A glutamate on a loop of 4-carboxymuconolactone decarboxylase stood out at this site, because the starting nanobody gripped it with framework residues rather than with its CDR loops. All structures and binding outcomes described here were computed, not measured.

Target sequence: MIMKKQTAGRDLLGELAPEFAALNDDVLFGQVWSRESQLSLKNRSMITIASLMSQGLFPQLKSHFIIGKENGITKQEAIEIVTQLAFYSGWPKAWSAFSLIKEVYADDKEDLNSHGGGFGLGVPNNRYPQYFSGRSFLNPLTKPESVFLVNVTFEPGCRNNWHMHKAKTGGGQILVCVDGEGWFQEWNKPAVSLKVGDVITVPANVKHWHGAKKDSWFSHIVVEVPGTETSNEWFEKVTDEEYSKLG

Starting nanobody: EVQLVESGGGLVQPGGSLRLSCAASGRTIGGLIMAWFRQAPGQEREFVAGISRGNLFTLYADSVRGRFTNSRDNSKNTLYLQMNSLRAEDTAVYYCAAGEDTGSDDPFAESELEYWGQGTLVTVSS

Predicted complex (target, then binder):
């Protein structure tokens, strides 16, 4: 793990107190925290959080929950830390610390739910991981009795395998792009960049794939095109080598 | 209430083909998870092929991948299993099954499939 260079001292206090800022950034973080072989960054964060909570230093505690999250303290672990410390450092301090956990770890659900183009992220695609490279999410949008609509969300770099929407007559899919940027590619054709507002008609019986761009989340609504004797056939993965050639 | 009736089973030579049909009544099949299972004599029933709501995903057992195709026709409310390149090991009673999508991690597990047909026998023999 490469320790990120700390600049918070200089950014906040560099004009007012340049020597203190340098000691904060270069000595505290650069020389003490950097001793990872002696004590891990995660463990250093846990003891720093315990000290700050016990002293009631909540602005600094917030900063160290942020650093702790970066150093691998999960939301559940942060909750357990505060719960443990409630009995040793005081119940009211624990209540204040939980408010900070809510703020710092809000991204674990709210930022994920901000993806999906306002249609919701739904649940992780744990059922069909063999058909995707990377993590994706599925959110059915309509009742079973209605036209089937589903919002599919891809994390950056995530894409499905080559596949084909088979049909005797009709068939295929319509993709309505609702968030981020992605790729769509038919077999033996160049990949096409997708963005919000694009609507792609995927013909039946044509081998293709789609997914997110390398640095973007991507969501599209899927609409099944009616047809006879319809199915979906999955083929090989889109390899990292093939995918990396796209911009 | 959903009722499923399989048909199309019979005797076929190795390398031959059969097409099984599963006619459904009581509900539109496009909103259901549907699957084919088979049971050979003395064996446990095993998954063959599944198709999710709206044909979003299909899944095949490794033993049939590339030889069998699971498809549906919503206008006829019928699920099909096209079986090509049949082998003696494919001899079994084939069952059509359907269920609601409950959000389970294994949507084609037997416990997730509420409705079952009576089965149709496929015999692959010289």
């Amino acid at each position: 793990m490469i320790m990120k260079k700390q600049t918070a001292g200089r950014d906040l206090l560099g004009e007012l107190a340049p020597e203190f800022a340098a000691l904060n950034d270069d000595v505290l973080f650069g020389q003490v925290w950097s001793r990872e072989s002696q004590l891990s960054l995660k463990n250093r964060s846990m003891i720093t959080i315990a000290s700050l909570m016990s002293q009631g230093l909540f602005p600094q505690l917030k900063s160290h929950f942020i650093i702790g999250k970066e150093n691998g303290i999960t939301k559940q672990e942060a909750i357990e830390i505060v719960t443990q410390l409630a009995f040793y450092s005081g119940w009211p301090k624990a209540w204040s610390a939980f408010s900070l956990i809510k703020e710092v770890y809000a991204d674990d659900k709210e930022d994920l739910n901000s993806h999906g183009g306002g249609f919701g992220l739904g649940v992780p695609n744990n059922r069909y991981p063999q058909y995707f490279s990377g993590r994706s999410f599925l959110n059915p949008l309509t009742k079973p009795e209605s036209v089937f609509l589903v919002n599919v969300t891809f994390e950056p770099g995530c894409r499905n395998n080559w596949h084909m929407h088979k049909a005797k007559t009709g068939g295929g899919q319509i993709l309505v792009c609702v968030d981020g940027e992605g790729w769509f590619q038919e077999w033996n054709k160049p990949a096409v960049s997708l963005k919000v507002g694009d609507v792609i008609t995927v013909p039946a019986n044509v081998k293709h794939w789609h997914g997110a761009k390398k640095d973007s989340w991507f969501s599209h609504i899927v609409v099944e095109v009616p047809g006879t004797e319809t199915s979906n056939e999955w083929f090989e993965k889109v390899t990292d080598e093939e995918y990396s050639k796209l911009g | 209430e959903v009722q499923l009736v399989e048909s199309g089973g019979g005797l076929v030579q190795p390398g031959g083909s059969l097409r099984l049909s599963c006619a459904a009544s009581g509900r539109t099949i496009g909103g259901l998870i549907m699957a084919w299972f088979r049971q050979a004599p003395g064996q446990e029933r095993e998954f063959v092929a599944g198709i999710s709501r709206g044909n979003l995903f299909t899944l095949y057992a490794d033993s049939v991948r590339g030889r069998f195709t699971n498809s549906r026709d919503n206008s006829k409310n019928t699920l099909y299993l096209q079986m090509n390149s049949l082998r003696a090991e494919d001899t079994a009673v084939y069952y059509c099954a359907a269920g609601e999508d409950t959000g389970s991690d294994d949507p084609f597990a037997e416990s997730e499939l509420e409705y079952w047909g009576q089965g149709t026998l496929v015999t692959v023999s010289s």

Numbering runs sequentially along each chain, not by an antibody scheme. The glutamate, target E229, formed a salt bridge with binder R19, lay against S71 and Y80, and paired its backbone with R72. Nearby, the binder's CDR2 met strands and aromatic side chains of the target, while CDR3 engaged target R127.

## Design 1: L56I

Binding under the CDR2 change L56I was predicted to be severely impaired. Leucine had rested against target F148 and V150, with a backbone hydrogen bond to N232; the isoleucine variant could not be placed reliably. The two residues are equally large and oily, so isoleucine's branch next to the backbone was probably the difficulty. L56 stayed.

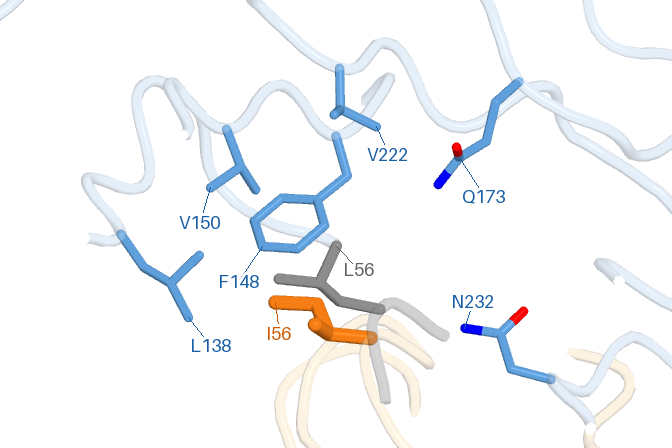
L56I is shown near target F148, V150 and N232, with the old side chain gray, the new one orange and target residues blue. The close-ups each come from a single predicted structure, whose polar contacts are dashed; the discussion ignores those that don't recur across predictions.

## Design 2: F57V

In the F57V variant, predicted binding was far weaker than in the starting design. This CDR2 phenylalanine had nestled among target Y128, F132, L138 and W234. With valine, no dependable complex emerged, plausibly because so short a side chain could not fill that aromatic pocket. F57 was retained.

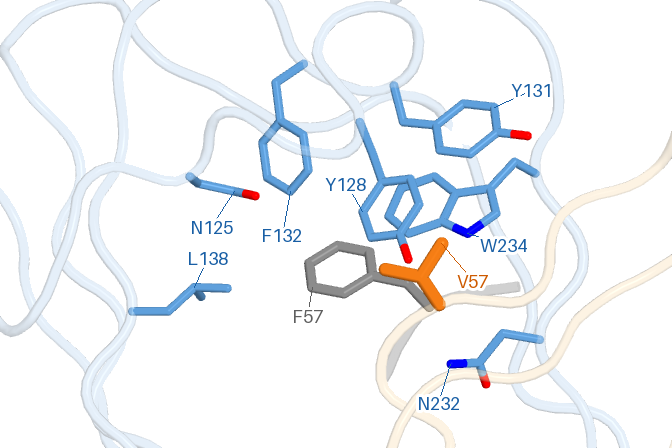
F57V is shown among target Y128, F132, L138 and W234.

## Design 3: T58L and S104D

Together, T58L in CDR2 and S104D in CDR3 were a large predicted loss for binding. Leucine kept the backbone bond to target Y131 and touched S231 and N232, but lacked the hydroxyl that had bonded to the N232 backbone. Aspartate preserved serine's backbone bond to target R127. The missing hydroxyl was a plausible cause, though neither change was tested alone. Both were dropped.

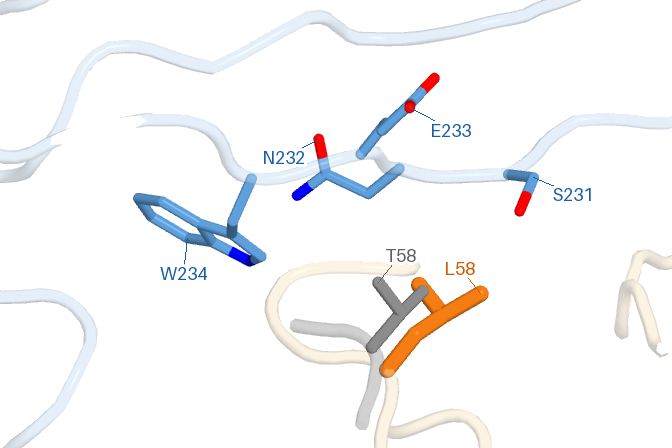
T58L is shown beside target S231, N232 and W234.

## Design 4: F57E and L59V

Modelled binding under the CDR2 pair F57E and L59V was greatly impaired, and the binder's placement became uncertain. L59 had only grazed target Q130 and Y131, whereas F57 had occupied the aromatic pocket. Putting a charge there seemed the likelier problem, although L59V could have contributed. Neither was kept.

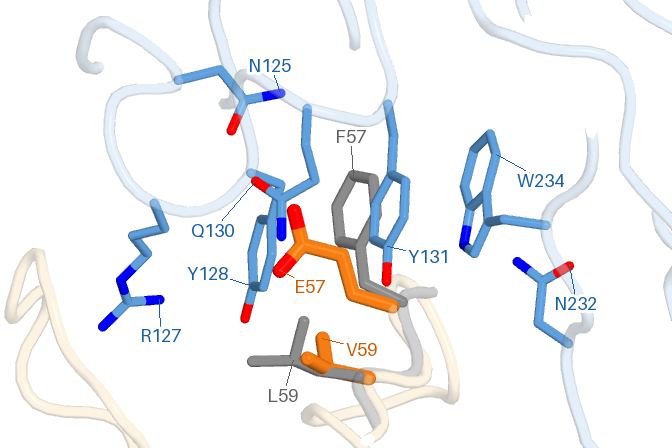
F57E and L59V are shown near target Y128, Q130, Y131 and W234, with the variant laid onto the earlier design's pose.

## Design 5: G54D

In the G54D variant, the computed bond with the target was weaker than in the starting design. This CDR2 glycine had lain just within reach of target F148 and E224. Aspartate pressed against F148, but binder T58 lost its packing against N232. An acid near E224 may have been unwelcome, or the loop may have needed glycine's flexibility. G54 remained.

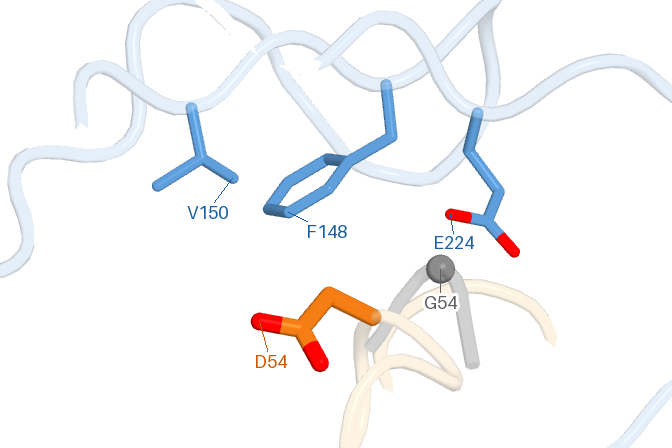
G54D is shown near target F148, V150 and E224.

## Design 6: N55S

N55S, also in CDR2, was a predicted gain for binding. Serine kept asparagine's hydrogen bond to target T230 and added close contact with T230 and S231. Framework N70 gained a backbone bond to S231, although L56 lost contact with V150. The shorter polar side chain apparently let the binder settle closer to this stretch. This became the best design so far.

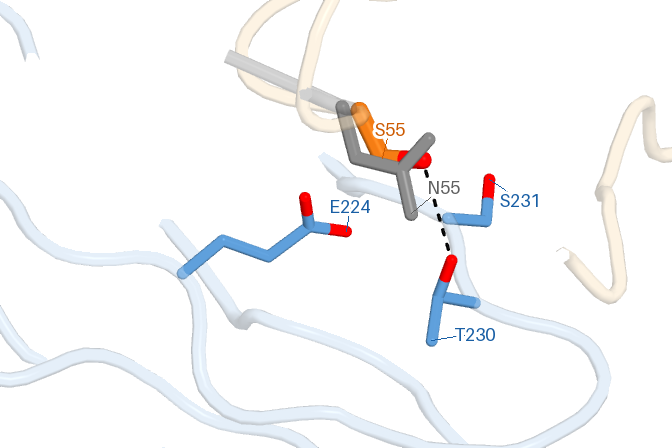
N55S is shown with target E224, T230 and S231.

## Design 7: G54K

Binding under G54K was predicted to be badly impaired. Lysine might have complemented target E224 near this CDR2 glycine, yet no trustworthy arrangement resulted. Since both charges had now fared poorly, limited room or a need for glycine's backbone freedom was a better explanation than charge alone. The change was discarded.

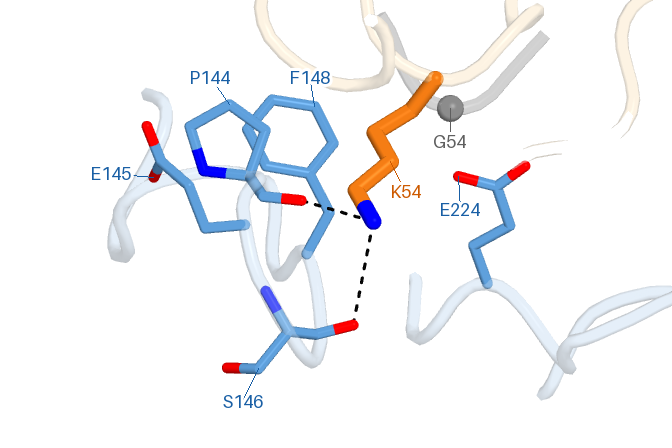
G54K is shown near target P144, F148 and E224.

## Design 8: G31I

In the CDR1 variant G31I, expected binding was weaker than in the best design so far. Isoleucine turned a glancing touch on target P144 into real packing. However, binder T58 lost its packing against N232, and N70 and R72 lost backbone bonds to S231 and T230. The added bulk may have shifted the binder, so one new contact cost several others. G31 stayed.

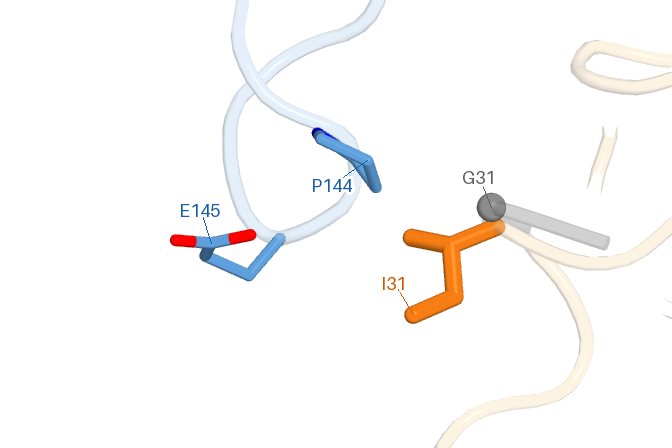
G31I is shown beside target P144 and E145.

## Design 9: S111E

S111E was a non-event for predicted binding. Neither serine nor glutamate made lasting contact with the target from this CDR3 position, so the added charge presumably faced solvent. It was not carried forward.

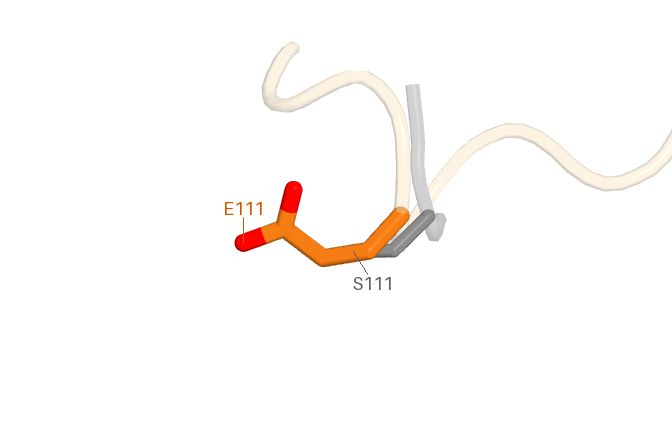
S111E is shown with no target residue close enough to be drawn.

## Design 10: R27P and I51L

Computed binding under R27P in CDR1 and I51L in CDR2 was impaired. Proline gave up arginine's faint contact with target P144, while leucine, like isoleucine, only brushed T230 and S231. Binder T58 again lost packing against N232, and N70 its bond to S231. Either change could have altered loop shape, and both were set aside.

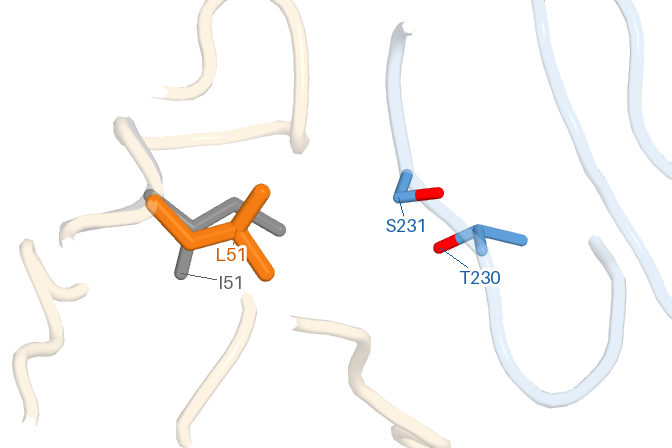
I51L is shown near target T230 and S231.

## Design 11: L59Q

In the L59Q variant, predicted binding was weaker than in the best design so far. Both side chains merely skimmed target Q130 and Y131 from CDR2, so the contacts did not explain the decline. L59 was kept.

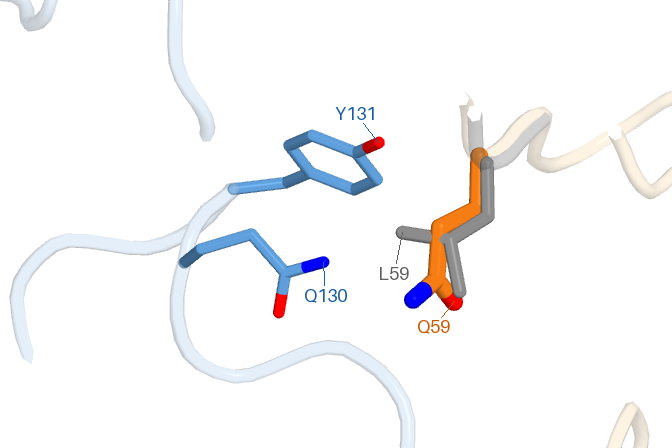
L59Q is shown near target Q130 and Y131.

## Design 12: I51Y and L56I

The CDR2 pair I51Y and L56I was a heavy loss for modelled binding. I51 had lightly touched target T230 and S231, and L56 had met F148 and N232, but the variant had no credible docked position. L56I alone had behaved similarly, so little could be learned about the tyrosine. Both were dropped.

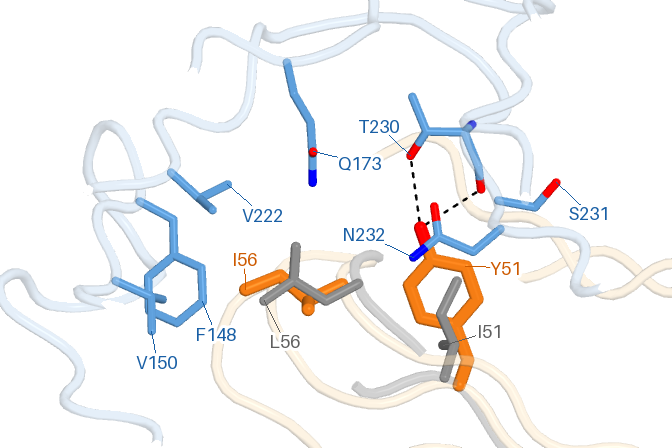
L56I and I51Y are shown near target F148, V150, T230 and S231.

## Design 13: G54K and S104T

Binding under G54K in CDR2 and S104T in CDR3 was predicted to be sharply impaired. The complex was too uncertain to show whether threonine kept serine's backbone bond to target R127. Lysine near target F148 and E224 had already caused such a result alone, leaving the effect of S104T unknown. Neither was adopted.

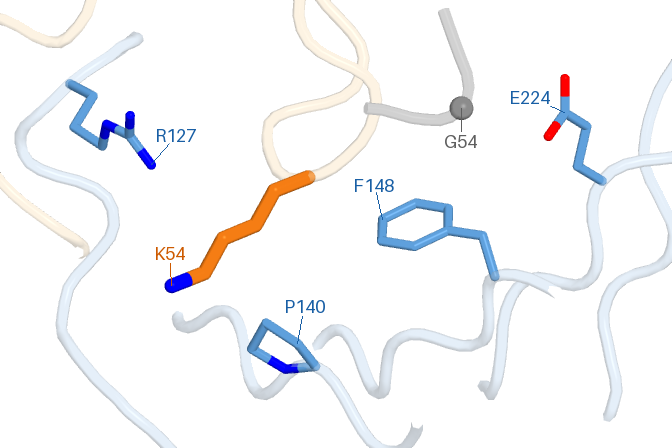
G54K is shown with target R127, P140, F148 and E224, with the variant laid onto the earlier design's pose.

## Design 14: S52L

In the S52L variant, the modelled bond was much weaker than in the best design so far. Leucine leaned on target Y128, which this CDR2 serine had scarcely reached. Binder S55 gained a backbone bond to E224 and T58 touched S231, but F57 lost its packing with Y131, and T58 and N70 lost backbone bonds to Y131 and S231. The larger side chain probably pushed CDR2 out of position. S52 remained.

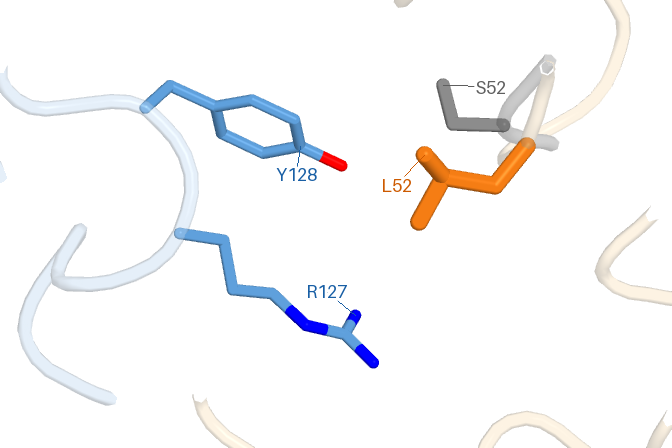
S52L is shown beside target R127 and Y128.

## Design 15: R53Q

R53Q in CDR2 was a gain for predicted binding. Arginine had lain across target P144 and F148, while glutamine touched only F148. Binder L56 gained contact with E224, and F57 lost contact with Y131. A shorter, neutral residue may have suited this nonpolar patch, though the contacts alone showed no clear advantage. R53Q joined N55S in the best design so far.

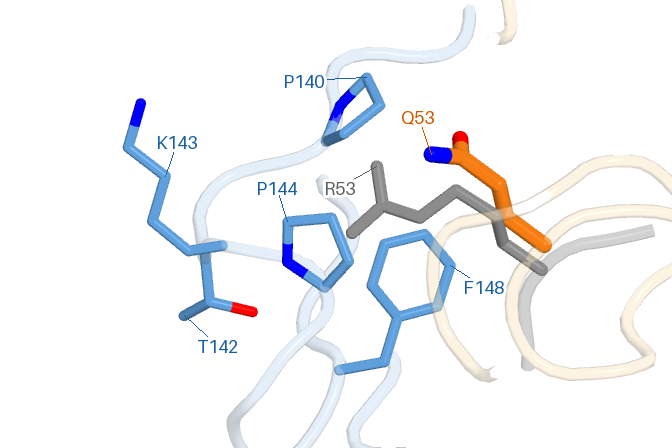
R53Q is shown near target P140, P144 and F148.

## Design 16: G103R

Predicted binding under the CDR3 change G103R was preserved. Glycine had been in marginal contact with target R127; arginine reached V123 and hydrogen-bonded to N139, while binder L56 lost contact with E224. The gains may have been offset by that loss or by placing a positive charge near R127. The change was not kept.

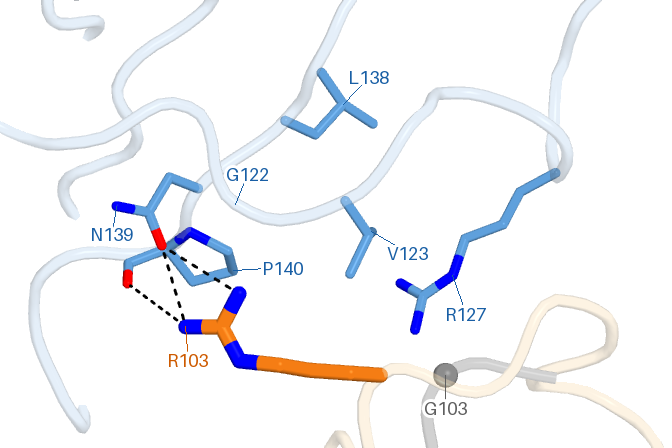
G103R is shown near target V123, R127 and N139.

## Design 17: L56F and G103L

With L56F in CDR2 and G103L in CDR3, predicted binding was stronger than in the best design so far. Leucine 56 had by now been touching target V150 and E224; phenylalanine covered those plus F148 and V222, and kept the backbone bond to N232. L103 settled against target V123 and P140, which glycine had not reached. Both changes plausibly buried more nonpolar surface, but their shares could not be separated. Both were kept.

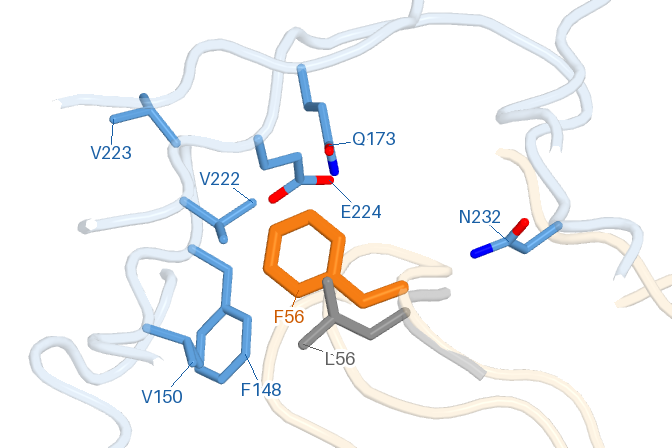
L56F is shown among target F148, V150, V222 and E224.

## What the predictions favored

The best design overall carried R53Q, N55S, L56F and G103L. Its interface was modelled with confidence, and its predicted binding was far better than that of the starting nanobody.

Final nanobody: EVQLVESGGGLVQPGGSLRLSCAASGRTIGGLIMAWFRQAPGQEREFVAGISQGSFFTLYADSVRGRFTNSRDNSKNTLYLQMNSLRAEDTAVYYCAAGEDTLSDDPFAESELEYWGQGTLVTVSS

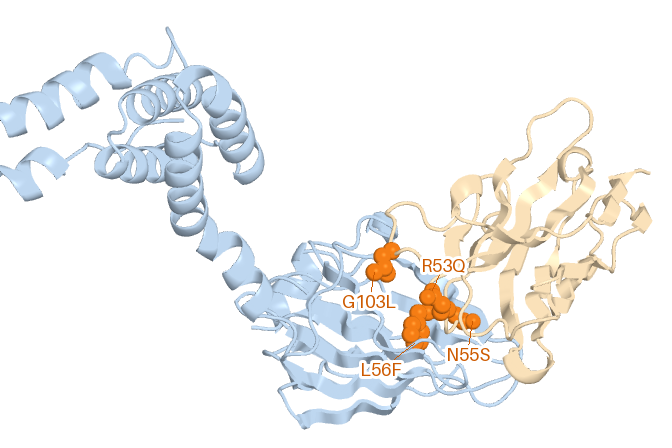
The whole final complex is shown with the target pale blue, the binder pale orange and the side chains that differ from the start as orange spheres.

The predictions favored a binder centred on CDR2, with an aromatic residue at 57 against target Y128, F132 and W234, and a hydrophobic one at 56 over F148, V150 and V222. Leucine or phenylalanine served at 56, but isoleucine did not. Around this core they favored neutral glutamine at 53, glycine at 54, and small hydroxyl side chains at 52, 55 and 58, the last two bonding to target T230 and N232.

On the flanks, the framework's hold on target E229 and T230 through R19 and R72, and the D101 salt bridge to R127, were present in both the starting and final models, though never varied. Binder position 103 had room for leucine against target V123 and P140.

The predictions argued against shrinking or charging 57, adding charged side chains at 54, making 59 polar, and adding bulk at 31 or 52. A new contact was rarely worth having when it disturbed the binder's fit along target T230 to N232.